User: The target is the bacterial bifunctional 3-phenylpropionate/cinnamic acid dioxygenase ferredoxin subunit.

Target sequence: MGKIKVLNIDDLDNNQSKVINVEDKEIAVFNVDGEFFAIDDKCSHADESLSEGEVYDCKVECPAHGAEFDLKTGEALTPPASKGVTCYKTTTDENSIYIEVEKDA

Starting antibody Fv, numbered sequentially along each chain: VH: QVQLVQSGAEVKKPGASVKVSCKASGYTSTYAIMHWVRQAPGQGLEWMGYIKMWSDHASYHQNFKDRVTMTRDTSISTAYMELSRLRSDDTAVYYCARADVYEDSVDQKLIWGQGTTVTVSS VL: DIVMSQSPSSLSASVGDRVTITCKSSQSLYSSYYQKNYLAWYQQKPGKSPKLLIYWGTSLESGVPDRFSGSGSGTDFTLTISSLQPEDFATYYCQQDRVKMTFGQGTKLEIK

Predicted complex (target, then binder):
């Protein structure tokens, strides 16, 4: 487990998101009113980017079929999604956004 | 079987608004997506957006985002599409189209309303 | 938007003819999850709502005659009518719903 710098804070404005690639994983990073969240970018039911989805109430909506995911946990909140996506712990310092990535067996 | 019945034809002046209703009857579920699609005379089909019937959240095509509002009233199984600041090129037939949503899938078979003719003329 | 380009825009044919209509999307419609394409074909007659013919690229809707078939994958799709009947003169649309929804511009099929 280790912290990886993924973005400068100034690179991600409020209510914006970006996809980053860490160890061959595509991860969407969201700025929601100054709080940062990180989840897998691919929707569990479509080959679509969650970073391109609408964000509201600390959820993101898959652009393909309207499935909603909790940004804090990665859990699927509505059909058609029944499986969540991986959620990554985020931390910040003055200038940078970090995520923690675990290596699975 | 679900059937969709839309409100009747409307004639409006430029600058006005129109609100079209779409009522579902038969077996309706909480989890459905209601699409709105219009077709100008002699033209093709144009997707306007959708509303998820289990929530108040709608997603709009960029061309309509500033002028369209989609709402629903689950107590009467009805979806609404309101288009404001009407122009003559908004003259079209407006359709609702419903997709049922299931765990792990969205029904690819849309059910269409009969269409609502909206005419915008001075 | 995913752009859907149909060809031809109009077509004259006789009863009994084999007819093909093509549709090309600006992005792949293939789902690796479903192993199918987010593509549908519709028939529309004047004054009527669109009628679904084909969904998932190749699946025939219930009640649609088997002279209709869909083929193709990815970005290139074809609707085929193997032996045209009088009731098949209509306008045909392809439709994607991989990302939001878009329709092709339509193909008007007229009697020769």
């Amino acid at each position: 487990m280790g912290k990886i710098k993924v973005l400068n804070i100034d690179d991600l404005d409020n209510n914006q998101s970006k996809v980053i690639n860490v160890e061959d994983k595509e991860i969407a990073v969201f700025n929601v009113d100054g709080e940062f969240f990180a989840i897998d970018d691919k929707c569990s039911h479509a080959d679509e980017s969650l970073s391109e989805g609408e964000v509201y109430d600390c959820k993101v909506e898959c652009p393909a079929h309207g499935a909603e995911f909790d940004l804090k946990t990665g859990e699927a909140l509505t059909p058609p999604a029944s499986k969540g996506v991986t959620c990554y712990k985020t931390t910040t310092d003055e200038n940078s956004i970090y995520i923690e990535v675990e290596k699975d067996a | 079987q679900v059937q969709l019945v839309q409100s009747g034809a409307e004639v409006k002046k430029p600058g006005a608004s129109v609100k079209v209703s779409c009522k579902a009857s038969g077996y309706t579920s909480t989890y459905a997506i209601m699409h709105w699609v219009r077709q100008a005379p002699g033209q093709g089909l144009e997707w306007m957006g959708y509303i998820k019937m289990w929530s108040d959240h709608a997603s709009y095509h960029q061309n309509f985002k500033d002028r369209v509002t989609m709402t629903r009233d689950t107590s009467i199984s009805t979806a609404y599409m309101e288009l404001s600041r009407l122009r003559s090129d908004d003259t079209a037939v407006y359709y609702c189209a419903r997709a049922d949503v299931y765990e792990d899938s969205v029904d690819q078979k849309l059910i269409w309303g009969q269409g609502t003719t909206v005419t915008v003329s001075s | 938007d995913i752009v859907m380009s149909q060809s031809p825009s109009s077509l004259s044919a006789s009863v009994g003819d084999r007819v093909t209509i093509t549709c090309k999307s600006s992005q792949s419609l293939y789902s690796s999850y479903y192993q199918k394409n987010y593509l549908a074909w519709y028939q529309q007659k004047p004054g009527k709502s669109p009628k679904l013919l084909i969904y998932w690229g190749t699946s025939l809707e219930s009640g649609v005659p088997d002279r209709f078939s869909g083929s193709g994958s990815g970005t290139d799709f074809t609707l085929t009518i193997s032996s045209l009947q009088p009731e098949d003169f209509a306008t045909y649309y392809c439709q994607q719903d991989r990302v939001k929804m878009t329709f092709g511009q339509g193909t008007k099929l007229e009697i020769k």

All structures and binding effects here are computed predictions, with no experimental measurements behind them.

What happens in the first round, with heavy-chain S59Q plus light-chain S32K and R98K?

Expert: The variant scores level with the starting design, which remains the template. Heavy-chain Q59 keeps serine's hydrogen bond to target E61. Light-chain K32 loses the hydrogen bond to target D47, while light-chain K98 rests against target E48 without arginine's salt bridge or its bond to the D47 backbone. Heavy-chain H57 also loses its bond to target E54. The contacts do not explain why these losses are tolerated.

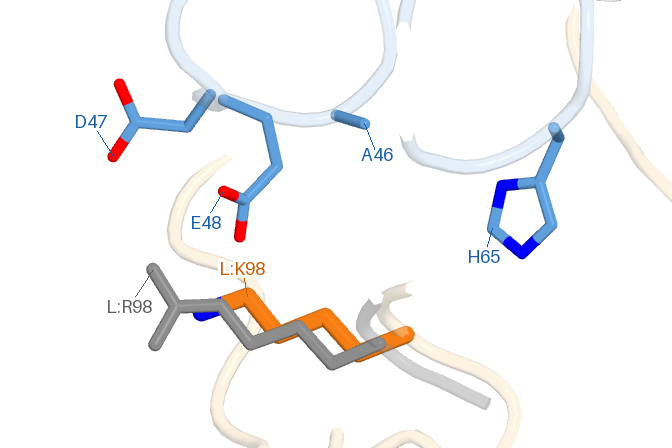
Light-chain R98K near target A46, D47, E48 and H65, with the old side chain gray, the new one orange and target residues blue. Dashes in these pictures mark polar contacts in a single prediction; the discussion ignores those that don't recur across predictions.

User: What about heavy-chain Y31F, H57L and D104Y?

Expert: These score far below the template and are dropped. In the template, heavy-chain Y31 lies against target P79, heavy-chain H57 hydrogen-bonds to target E54, and heavy-chain D104 to target H45 and S82. The variant cannot be placed reliably, so its contacts are unknown. Lost polar bonds or a bulky tyrosine could be responsible, but no replacement is isolated.

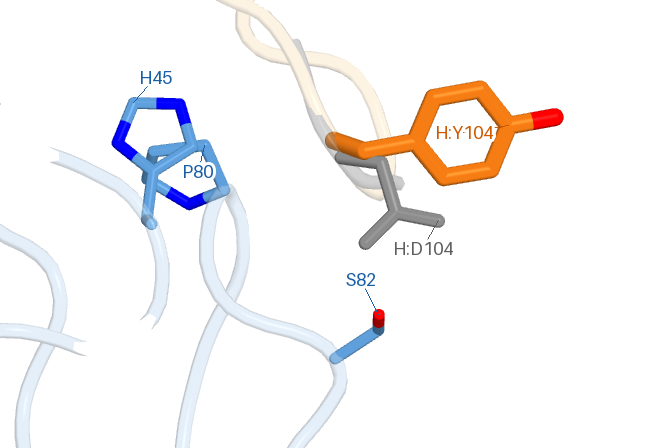
Heavy-chain D104Y with target H45, P80 and S82.

User: And heavy-chain S59D, D104P and S105Q?

Expert: This set is inferior by the score and is discarded. Again, there is no trustworthy model of the complex. Heavy-chain S105 only grazes target P80 in the template. Aspartate at heavy-chain 59 may repel target E61, and proline could disrupt heavy-chain D104's side-chain bonds and its backbone pairing with target P80. These possibilities cannot be separated.

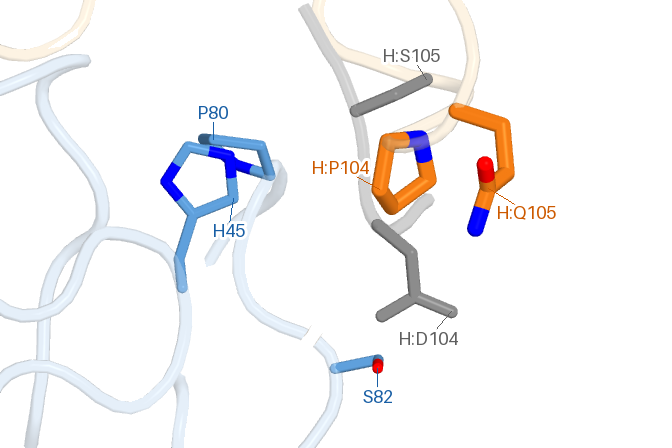
Heavy-chain D104P and S105Q with target H45, P80 and S82.

User: How does heavy-chain S59K do alone?

Expert: It scores about the same as the template and is not kept. Serine's hydrogen bond to target E61 gives way to salt bridges with target E54 and E61, and the light-chain D97 backbone gains a bond to target H65. The charges match, but the cost of desolvating and ordering lysine may offset that.

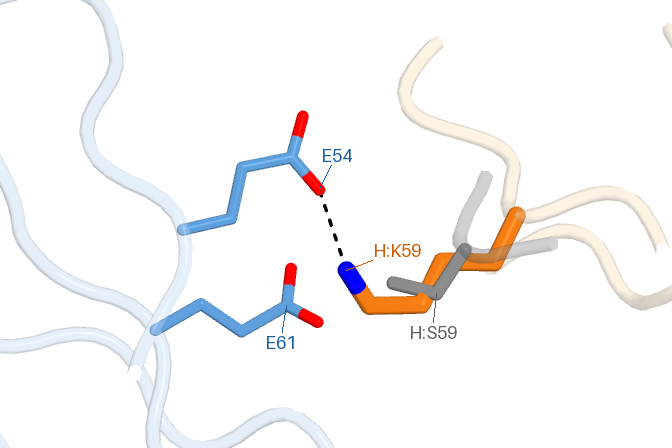
Heavy-chain S59K beside target E54 and E61.

User: What does light-chain S32Q do?

Expert: The score hardly moves, so the template stays. Serine's hydrogen bond to target D47 is replaced by one from the glutamine's backbone, suggesting that this contact needs no particular side chain.

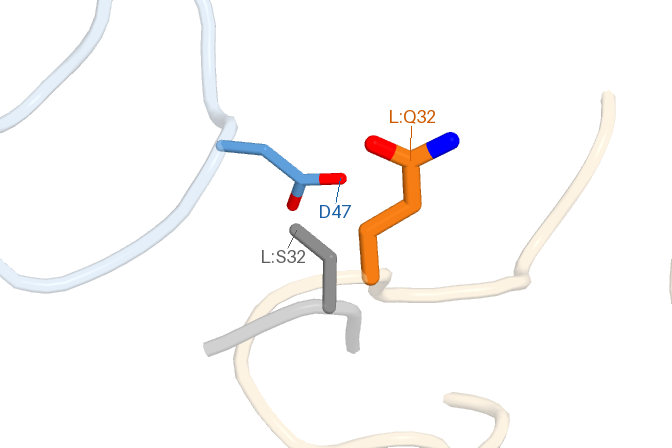
Light-chain S32Q beside target D47.

User: And light-chain V99I?

Expert: It is on a par with the template, and valine stays. Valine skims target E48, while isoleucine skims target E52 and P63. The extra carbon apparently finds no snug place to sit.

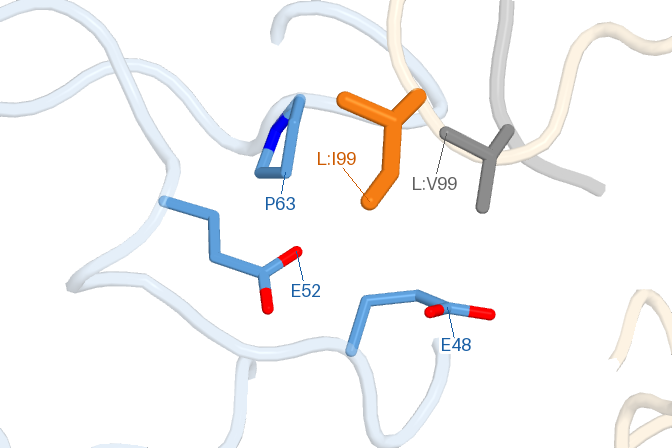
Light-chain V99I with target E48, E52 and P63.

User: What comes of light-chain R98F?

Expert: It scores neither above nor below the template and is not adopted. The ring lies against target D47 and E48, giving up arginine's hydrogen bond and salt bridge, while heavy-chain I33 gains contact with target H65. Positive charge seems dispensable here.

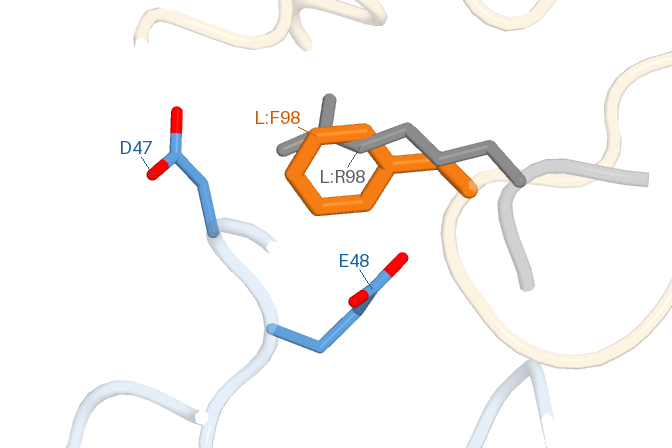
Light-chain R98F beside target D47 and E48.

User: How about a round with heavy-chain I33V and Y102A plus light-chain D97Y?

Expert: The score is essentially unchanged, and none is kept. Heavy-chain V33 loses a faint contact with target H65, and heavy-chain A102 brushes target P79 and P80 just as tyrosine does. Light-chain 97 goes from grazing target A64 to bonding with target H65 through its own backbone, while heavy-chain S59 loses its bond to target E61. The replaced side chains appear peripheral.

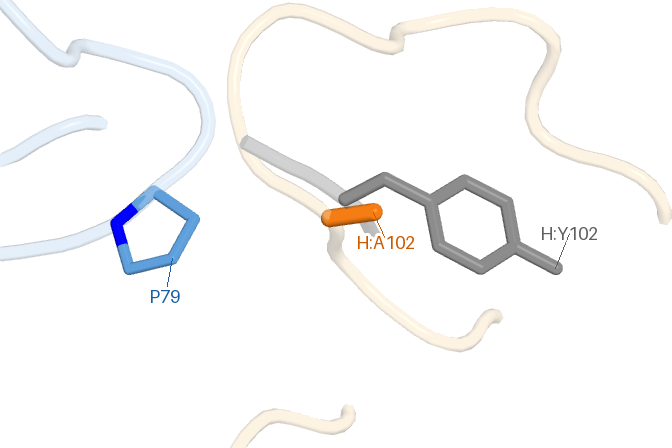
Heavy-chain Y102A near target P79.

User: What about light-chain R98K by itself?

Expert: It roughly ties with the template, which stands. This time lysine keeps the salt bridge to target E48, though not the bond to the target D47 backbone. Heavy-chain I33 also settles against target H65.

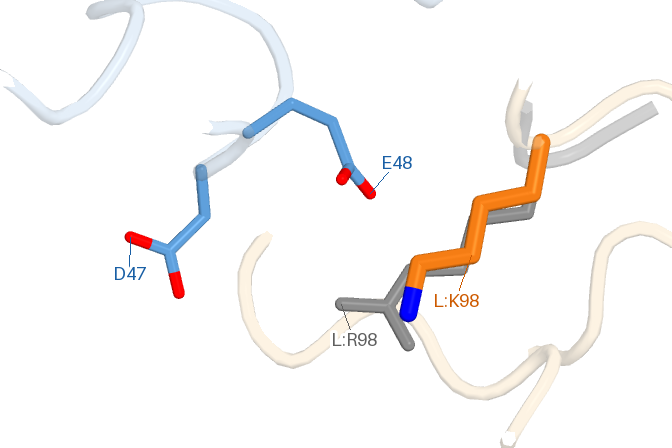
Light-chain R98K with target D47 and E48.

User: And light-chain R98Y?

Expert: Tyrosine scores comparably and is not carried forward. It preserves the bond to the target D47 backbone and the contact with target E48, without a salt bridge. Heavy-chain I33 and light-chain V99 gain packing against target H65 and P63 respectively, while heavy-chain D104 loses its backbone pairing with target P80.

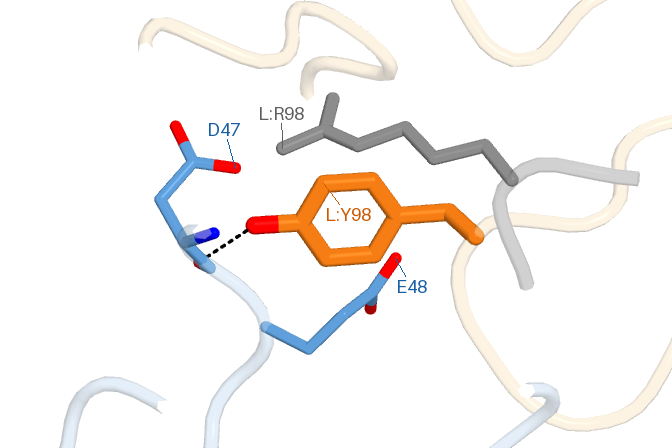
Light-chain R98Y beside target D47 and E48.

User: How does light-chain R98Q fare?

Expert: It also scores level, leaving the template as it is. Glutamine hydrogen-bonds to target E48 in place of the salt bridge and lets go of target D47. Light-chain D97 and V99 gain contacts with target H65 and P63 respectively, but heavy-chain E103 loses its packing with target S82, and heavy-chain D104 its backbone bond to target P80. Light-chain 98 seems to accept quite varied chemistry.

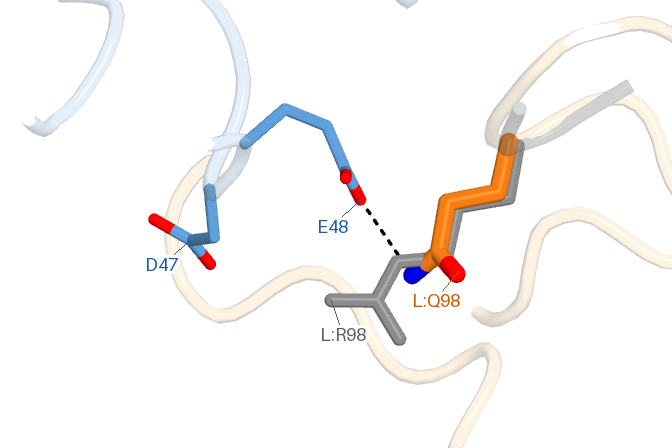
Light-chain R98Q with target D47 and E48.

User: What happens with heavy-chain A58R and S59V plus light-chain Y38H?

Expert: The combination is far inferior by the score and is set aside. In the template, heavy-chain A58 just reaches target E54, heavy-chain S59 bonds to target E61, and light-chain Y38 leans on target H65. The variant's placement is too uncertain to give new contacts. Losing the serine's bond is tolerated in round eight, so that alone is an unlikely cause. Crowding in the heavy-chain loop or loss of the tyrosine's packing might contribute.

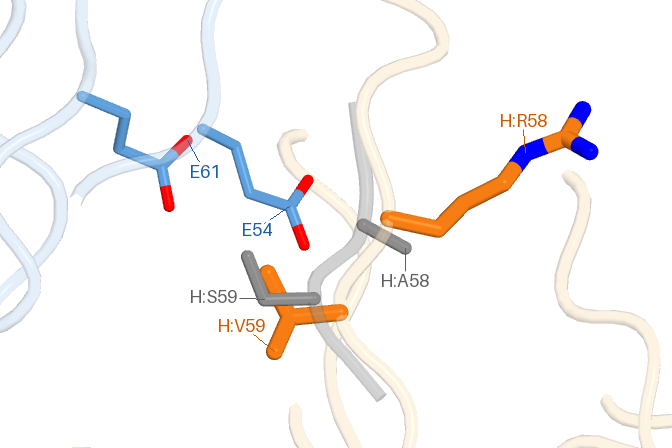
Heavy-chain S59V and A58R near target E54 and E61.

User: And heavy-chain V101L and L110D with light-chain R98Y?

Expert: Together they score much like the template, which is retained. Heavy-chain L101 keeps valine's contact with target P79 but not P80, heavy-chain 110 has no stable contact either way, and light-chain Y98 keeps only the packing against target E48. New contacts elsewhere, including light-chain Y34 with target H45, may balance losses such as those of heavy-chain V106 with target H65 and P80.

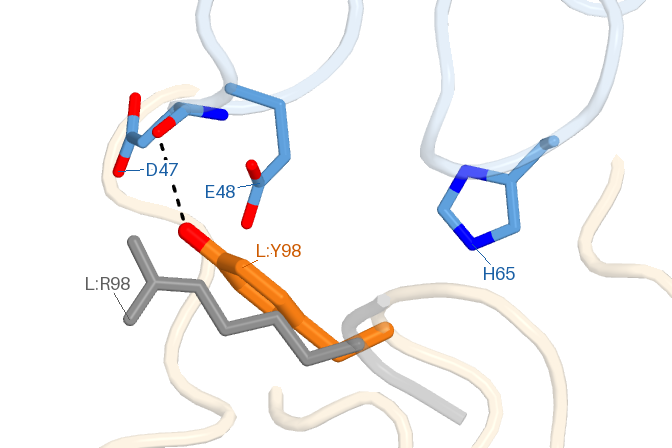
Light-chain R98Y with target D47, E48 and H65.

User: What does light-chain S31D do?

Expert: It scores above the template and becomes the new one. Serine has no lasting contact, whereas aspartate lies against target D47 and hydrogen-bonds to its backbone. Heavy-chain Y31, K52 and E103 gain packing with target T78, E61 and P79 respectively, while heavy-chain S59 loses its bond to target E61 and heavy-chain V106 its packing with target P80. Charge alone argues against an acid beside an acid, so the gain probably reflects local fit or a small shift across the interface.

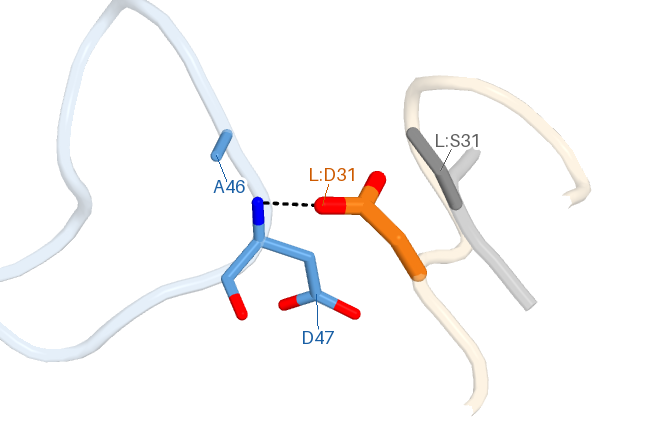
Light-chain S31D beside target A46 and D47.

User: On that template, what about heavy-chain V101L with light-chain D97N and R98H?

Expert: This set is far superior by the score, and all three replacements are kept. Heavy-chain L101 covers target P79 and P80, as valine does. Light-chain N97 only grazes target A64, losing the backbone bond to target H65 that aspartate makes in this template. Light-chain H98 trades arginine's salt bridge and bond to target D47 for a hydrogen bond to target E48 and packing against target P63.

Elsewhere, light-chain V99 pairs backbones with target P63, light-chain Y38 meets target A64, and heavy-chain W54 meets target E68, while heavy-chain K52 and E103 lose some packing. The compact histidine and neutral asparagine may seat their loop better along target P63 to H65, but no single replacement can be credited.

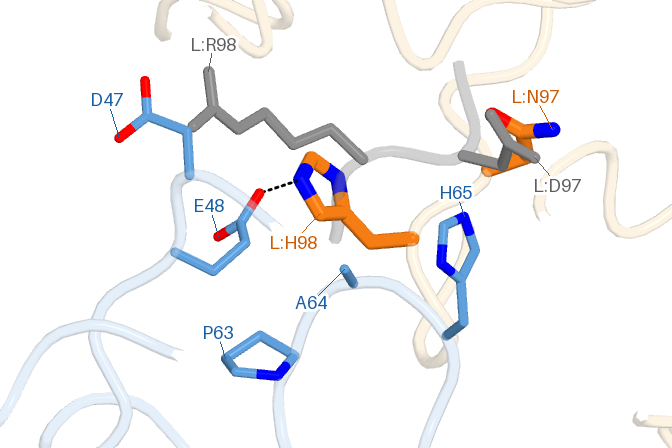
Light-chain R98H and D97N with target D47, E48, P63, A64 and H65.

User: Which design is best overall?

Expert: The one carrying heavy-chain V101L and light-chain S31D, D97N and R98H. It scores far above the start, and its interface is predicted with confidence.

Its sequence: VH: QVQLVQSGAEVKKPGASVKVSCKASGYTSTYAIMHWVRQAPGQGLEWMGYIKMWSDHASYHQNFKDRVTMTRDTSISTAYMELSRLRSDDTAVYYCARADLYEDSVDQKLIWGQGTTVTVSS VL: DIVMSQSPSSLSASVGDRVTITCKSSQSLYDSYYQKNYLAWYQQKPGKSPKLLIYWGTSLESGVPDRFSGSGSGTDFTLTISSLQPEDFATYYCQQNHVKMTFGQGTKLEIK

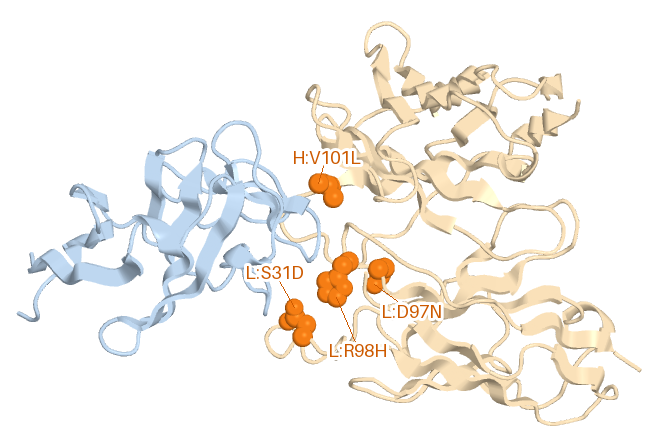
The whole final complex, with the target pale blue, the binder pale orange and side chains that differ from the start as orange spheres.

User: What does this target want from a binder?

Expert: The predictions favor polar and basic partners for its acidic patch. Heavy-chain K52 forms salt bridges with target E61 and E68, heavy-chain Y50 bonds to target E61, and heavy-chain H57 and light-chain K100 engage target E54. Target T78 to P80 takes aromatic or aliphatic cover from heavy-chain Y31, W54 and L101, while light-chain Y33, Y34 and Y38 lie against the target loops bearing H45 and H65. Several of these positions are never varied, so their roles rest on modelled contacts alone.

The clearest single gain is aspartate at light-chain 31, against the target D47 backbone. The largest comes with light-chain N97 and H98 and heavy-chain L101 together, where light-chain V99 pairs with the backbone of target P63 and A64. Fit seems to count for more than charge matching, since extra salt bridges at heavy-chain 59 bring no predicted benefit.

The predictions disfavor the combinations that put tyrosine or proline at heavy-chain 104, and the one that alters heavy-chain A58 and S59 along with light-chain Y38. Individual blame is unresolved, so the cautious choice is to keep heavy-chain H57, A58 and D104 and light-chain Y38, with a polar, non-acidic side chain at heavy-chain 59.